Side-chain substitutions in a nanobody against a halobacterial flavin-nucleotide-binding protein

The target is a flavin-nucleotide-binding protein from Halobacteria, or possibly one domain of it.

Target sequence: MDRVEFVYTLGMSEAEVETHLERVETGVLSLASDDDAYAIPVAHHYEDGSLYVRLSTDGSSTKLSYLEETETACLTLYDVDVSGDSWSVVVTGPLRQLSDSEREAFDAAAVNESFLELRVFDEDIEAIDLEIYELEIETIAGRKTGA

Starting nanobody: QVQLVESGGGLVQAGGSLRLSCAASGLAEIIITAAWFRRAPGKEREFVAAIASILGRTYYADSVKGRFTISRDHAKNTVSLQMNSLRPEDTAVYYCAAALRLDLHRLTRTDFYDYWGQGTRVTVSA

Structure prediction before any mutation:
């Protein structure tokens, strides 16, 4: 009890969680290999209980190794406003690369255009191939400061 | 916080039906996962059913699948368990439970749930 005396962190309703997933355009995707973490900013898309991230596959061996080895990835969305109020939504689950047919359905539905374009300055921009992965949701936790 | 109160228990003959209800109050809108557990005399609490509304999914113990249905009414902040084709082995105290997060790997664990009701007794006579 004592640890929360100065800052209240509350749970978040399903409606608020979905609103953040739908409206916040970027988050941090965390990957893991054994005990090593690797985190990158990503654009995401949320629709009808399904969560997608768009990732570059520019041939970087570090990124590819983490993508192949990660059993459970984590997407974190958060914000802090000027008054110091904050919220976070943390989602975990395995990443699954979309098949060619699924990717074609995405393009036909213009979903690929909804992703915010990100420049990741620590990657080789010249050879960026963008792939879409589903984060198959297994856990969700939402928290916010009190109103 | 969140308070949970169960109702709808009672005595019923085998083959009958009961509908249990769990009223959530306080900050009930922050409930992400709701579940029912039960405890038969001399046994530990065991998982019955859970609902993860944000995913549109329900989960059931094998022993009740096809006979019990969990549902949630967000407008009334209630979670219900429709129990059909009741058997004497369904006799137990039934508990409503709630968590402020979703974790599909821990749905059946009692330590996953943050809030619990006091229980409602169901007795199924032969």
């Amino acid at each position: 009890m004592d640890r929360v005396e100065f800052v209240y962190t509350l749970g978040m309703s399903e409606a608020e969680v979905e609103t953040h997933l739908e409206r916040v355009e970027t988050g941090v995707l965390s990957l893991a290999s054994d005990d090593d973490a690797y985190a990158i900013p990503v654009a995401h898309h949320y629709e009808d209980g399904s969560l997608y991230v768009r990732l570059s596959t520019d041939g970087s061996s570090t990124k590819l190794s983490y993508l192949e080895e990660t059993e459970t990835a984590c997407l974190t969305l958060y914000d802090v406003d000027v008054s110091g109020d904050s919220w976070s939504v943390v989602v975990t689950g395995p990443l699954r690369q979309l098949s060619d047919s699924e990717r074609e359905a995405f393009d036909a539905a213009a979903v690929n255009e909804s992703f915010l374009e990100l420049r990741v300055f620590d990657e080789d921009i010249e050879a960026i191939d963008l792939e879409i992965y589903e984060l198959e949701i297994e856990t969700i936790a939402g928290r916010k400061t009190g109103a | 916080q969140v308070q949970l109160v169960e109702s709808g228990g009672g005595l019923v003959q085998a083959g009958g039906s009961l509908r249990l209800s769990c009223a959530a109050s306080g900050l009930a809108e922050i409930i992400i996962t709701a579940a029912w557990f039960r405890r038969a005399p001399g046994k530990e609490r065991e998982f019955v059913a859970a609902i993860a509304s944000i995913l549109g999914r329900t989960y059931y113990a094998d022993s009740v699948k096809g006979r019990f249905t969990i549902s949630r009414d967000h407008a009334k902040n209630t979670v219900s368990l429709q129990m059909n084709s009741l058997r004497p082995e369904d006799t137990a105290v039934y508990y409503c439970a709630a968590a402020l997060r979703l974790d599909l790997h821990r749905l059946t664990r009692t330590d996953f749930y943050d809030y619990w009701g006091q229980g409602t007794r169901v007795t199924v006579s032969a």

The target site considered here includes a loop (G11 to S13), a helix (E14, V17, E18) and a strand (E138 to R143). Numbering is sequential along each chain and follows no antibody scheme. All structures and binding outcomes are computed, not measured. Each mutant is built on and compared with the template, the best design so far.

Mutant 1. With L104P in CDR3, the predicted grip on the target is looser than before. Neither this mutant nor the starting nanobody can be placed reliably on the target, so contacts cannot explain the drop.

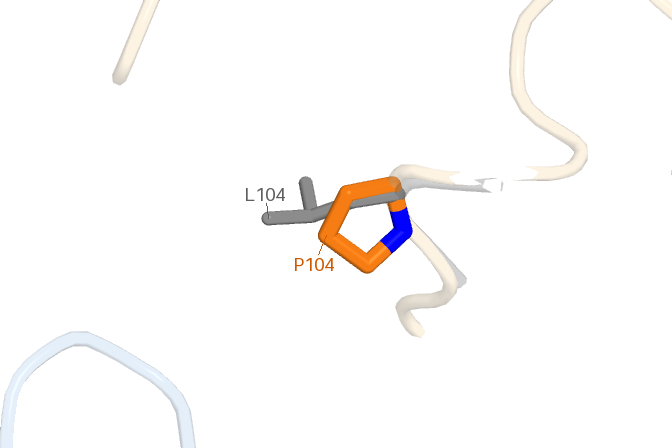
L104P, with the old binder overlaid on the new pose, the old side chain gray and the new one orange; target residues, blue in other close-ups, are too distant to draw. Here and below, any dashes link polar atoms that lie close in one sampled model; the text follows the consensus of the predictions, so the two can differ.

Mutant 2. For R101K in CDR3, the prediction is that binding worsens. Lysine keeps the positive charge, but the binding position remains uncertain, and the template is unchanged.

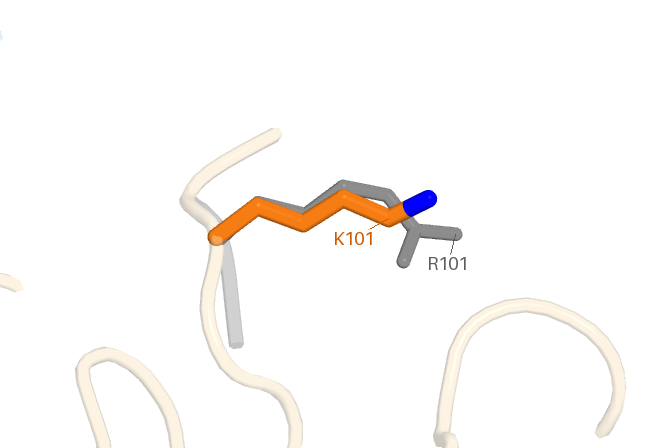
R101K, with the old binder overlaid on the new pose and no target residue near enough to draw.

Mutant 3. Modelling E29T, in CDR1, places it below the template. It removes a negative charge, but with no dependable pose there is no contact to account for the result.

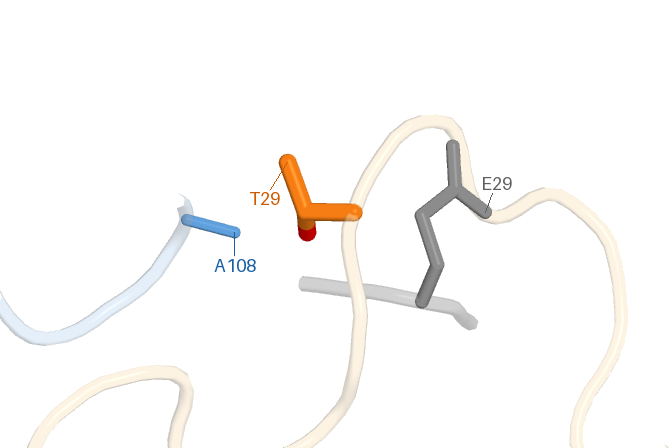
E29T and target A108, with the old binder overlaid on the new pose.

Mutant 4. Taken together, E29R in CDR1 and S53D in CDR2 are expected to bind less tightly than the template. The pose is still unsettled, and the two effects cannot be separated.

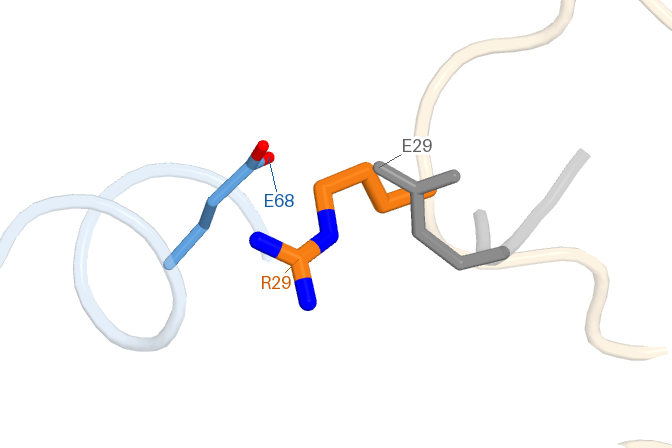
E29R and target E68, with the old binder overlaid on the new pose.

Mutant 5. The model says I31F, in CDR1, greatly strengthens the interface, and this mutant becomes the template. The nanobody now has a defined pose, yet its F31 makes no consistent contact with the target. The aromatic ring may act indirectly, perhaps by shaping the loop.

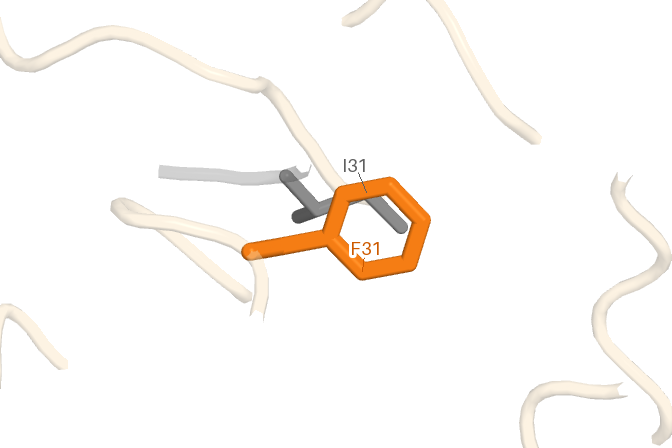
I31F, with no target residue near enough to draw.

Mutant 6. With R101D in CDR3, the predicted grip is tighter than before. Both side chains rest against target A141, but aspartate adds a salt bridge to target R143. Replacing a positive charge with a negative one near an arginine plausibly explains the gain. Elsewhere, binder E29 gains a backbone hydrogen bond with target S13, and binder I32 and I54 meet target I140 and V17, respectively. Binder I30 loses its backbone bond with target E14, and binder L100 leaves target G11. R101D is carried forward.

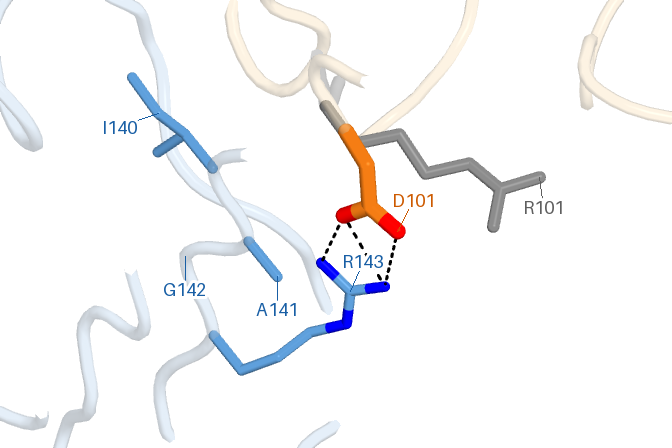
R101D with target I140, A141, G142 and R143.

Mutant 7. For I54N in CDR2, computed binding worsens sharply. Isoleucine nestles against target E14, V17, E18 and I140, with a backbone hydrogen bond to E14. Asparagine only grazes target E14, E18, Y46 and G49. Binder I32 and S53 also lose their contacts with target E14, and binder L55 leaves target I137. A polar amide probably cannot replace the hydrophobic packing at this spot.

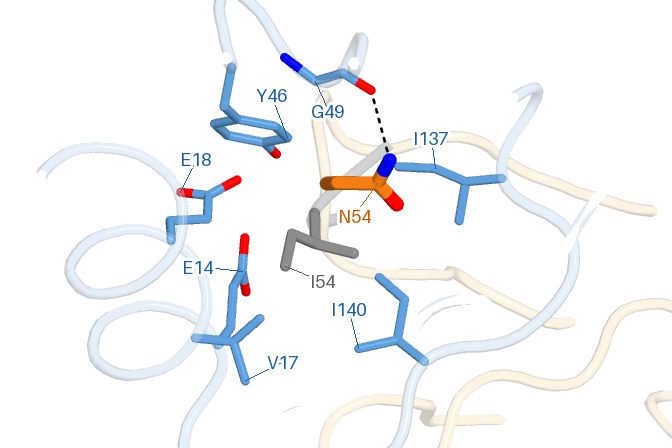
I54N with target E14, V17, E18, Y46, G49, I137 and I140.

Mutant 8. Modelling I30D, in CDR1, places it about level with the template, which stays. Isoleucine touches target G11, while aspartate also reaches target M12 and S13 and forms a salt bridge with K144. However, it sits near the negative charge of target E16, and binder E29 loses its backbone bond with target S13. The gains and costs may cancel.

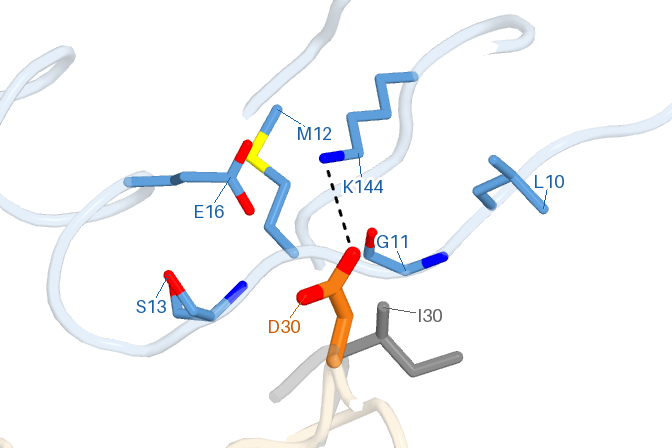
I30D with target L10 through S13, E16 and K144.

Mutant 9. Taken alone, D101E in CDR3 is expected to bind less tightly than the template. Glutamate keeps both the contact with target A141 and the salt bridge with R143. But binder I32 leaves target E14 and I140, and binder E29 loses its backbone bond with target S13. The extra methylene may shift the nanobody enough to disturb CDR1, suggesting that length matters as well as charge.

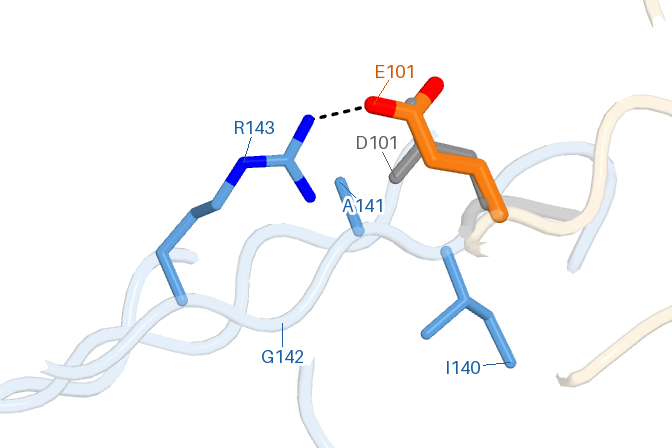
D101E with target I140, A141, G142 and R143.

Mutant 10. The model says F31I in CDR1 and L100I in CDR3 together strengthen the interface, and both enter the template. Binder position 31, now back to its starting residue, only skims the target before and after. Binder position 100 lies against target R143 with either side chain. Binder I30 gains contact with target M12, while binder I32 leaves target I140, and the backbone bonds from binder E29 to target S13 and binder I54 to target E14 disappear. These contacts do not clearly explain the gain, and neither substitution can take sole credit. Phenylalanine at 31 appears dispensable in this background.

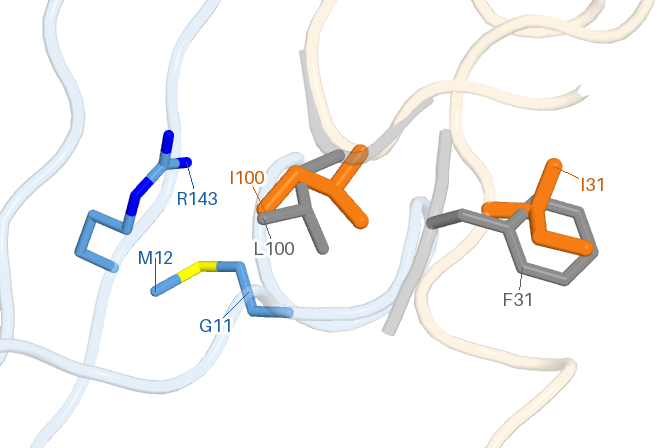
L100I and F31I with target G11, M12 and R143.

Mutant 11. With E29D in CDR1, the predicted grip is about as tight as before. Glutamate rests on target S13, whereas the shorter aspartate just brushes target M12, S13 and E14. Binder I54 regains its backbone bond to target E14, which may compensate. The template keeps E29.

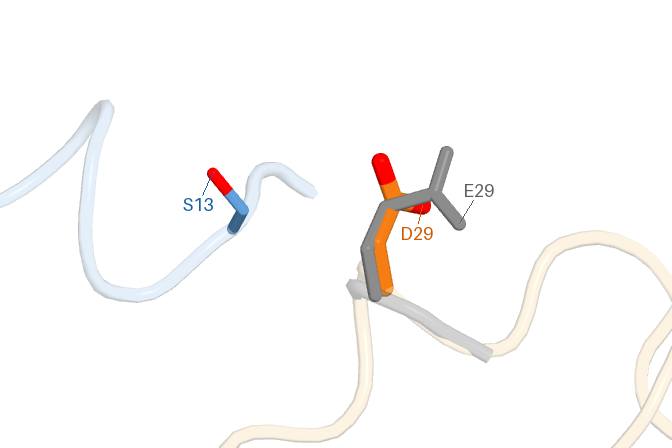
E29D with target S13.

Mutant 12. For S53V in CDR2, predicted binding becomes much worse. Serine hydrogen-bonds to target E14, while valine, which has no hydroxyl, hardly reaches it. H74 in the binder's framework loses its hydrogen bond to the same glutamate. The likely cost is a charged group deprived of two polar partners.

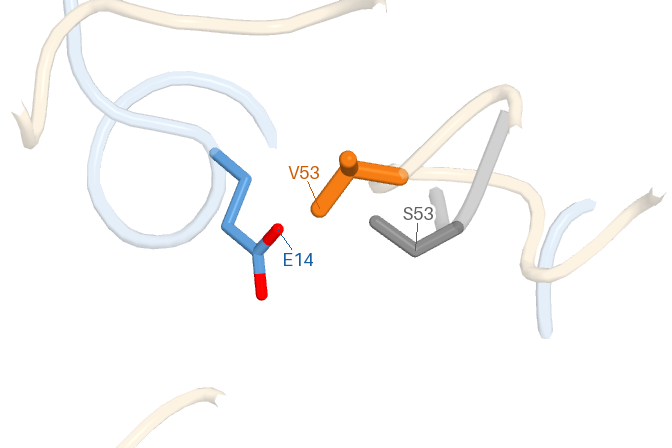
S53V with target E14.

Mutant 13. Modelling I32L in CDR1 with D103R in CDR3 places the pair far below the template. Binder I32 had lain against target E14, and binder D103 against target T139, but the mutant can no longer be positioned with confidence. The altered branching, the charge reversal or both could be responsible.

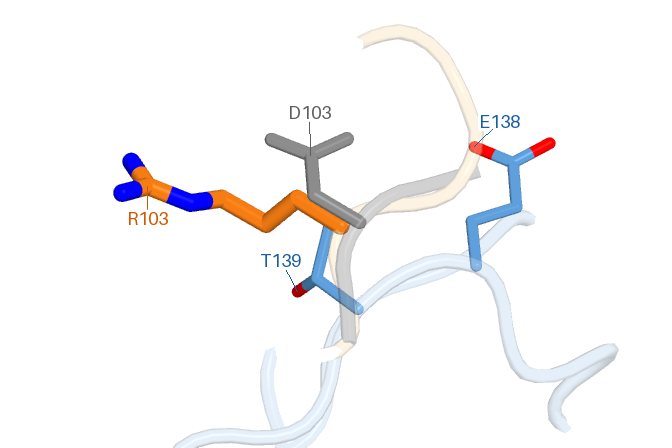
D103R with target E138 and T139, the mutant overlaid on the template's pose.

Mutant 14. On its own, I54K in CDR2 is expected to bind far less tightly than the template. Lysine still touches target E14, makes a backbone hydrogen bond to it and forms a salt bridge with target E18, but gives up target V17 and I140. Binder L55 leaves target I137, and binder R72 and H74 lose their salt bridge and hydrogen bond to target E14. As with asparagine, lost hydrophobic packing is a likely cause, and a new charge pair does not appear to repay it.

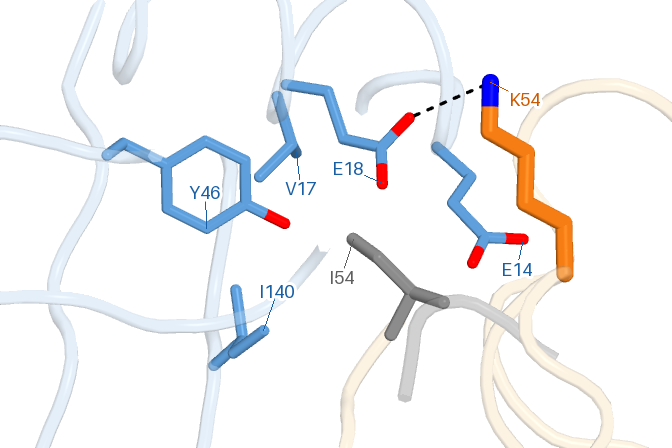
I54K with target E14, V17, E18, Y46 and I140.

Mutant 15. The model says I32A in CDR1 with L102Y in CDR3 greatly weakens the interface. Tyrosine keeps leucine's packing and backbone bond with target I140 and adds target E138 and T139. Alanine, unlike the isoleucine that met target E14, finds no lasting partner. Binder I30 leaves target M12, while target E14 loses its hydrogen bond from binder S53 and packing from binder H74. Either substitution could drive these losses.

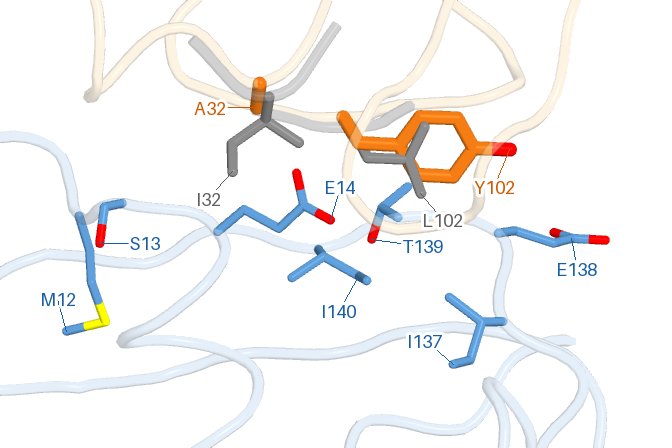
L102Y and I32A with target M12 through E14 and I137 through I140.

Mutant 16. With E29Y in CDR1, the predicted grip is looser than before. Glutamate's packing against target S13 gives way to glancing contacts with target M12, S13 and E14. The bulky ring seems to find no snug fit there, and the template stays.

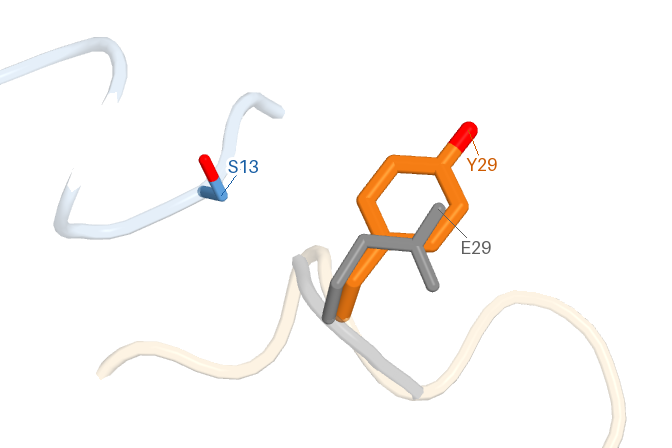
E29Y with target S13.

The best design overall is mutant 10, predicted to bind far better than the start. Because position 31 returns to isoleucine, it differs from the start only by L100I and R101D.

Final sequence: QVQLVESGGGLVQAGGSLRLSCAASGLAEIIITAAWFRRAPGKEREFVAAIASILGRTYYADSVKGRFTISRDHAKNTVSLQMNSLRPEDTAVYYCAAAIDLDLHRLTRTDFYDYWGQGTRVTVSA

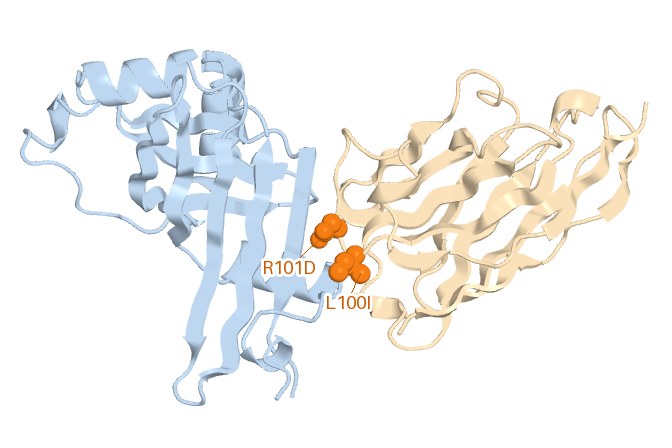
The final complex, with the target pale blue, the binder pale orange and the side chains that differ from the start as orange spheres.

Along the target's strand, the predictions favor a CDR3 that pairs backbone to backbone, binder L102 with target I140 and binder L104 with target E138. Binder D103 rests on target T139, and binder H105 hydrogen-bonds to target E138. Target R143 is best met by a short acidic side chain at binder position 101, with I100 packed alongside.

At the target's helix, the predictions favor hydrophobic I54 in the binder against target V17 and I140, with binder L55 on nearby target I137. They also keep target E14 surrounded by polar partners from binder S53, R72 and H74, plus packing from binder I32. Binder E29 and I30 cover the target's loop, and each position tolerates aspartate without gain.

The predictions argue against polar or charged replacements at binder position 54, loss of the hydroxyl at 53, a longer acid at 101 and tyrosine at 29. Both double mutants that alter binder I32 also fare badly, although its role is not isolated. A new salt bridge is worth judging alongside the contacts it displaces.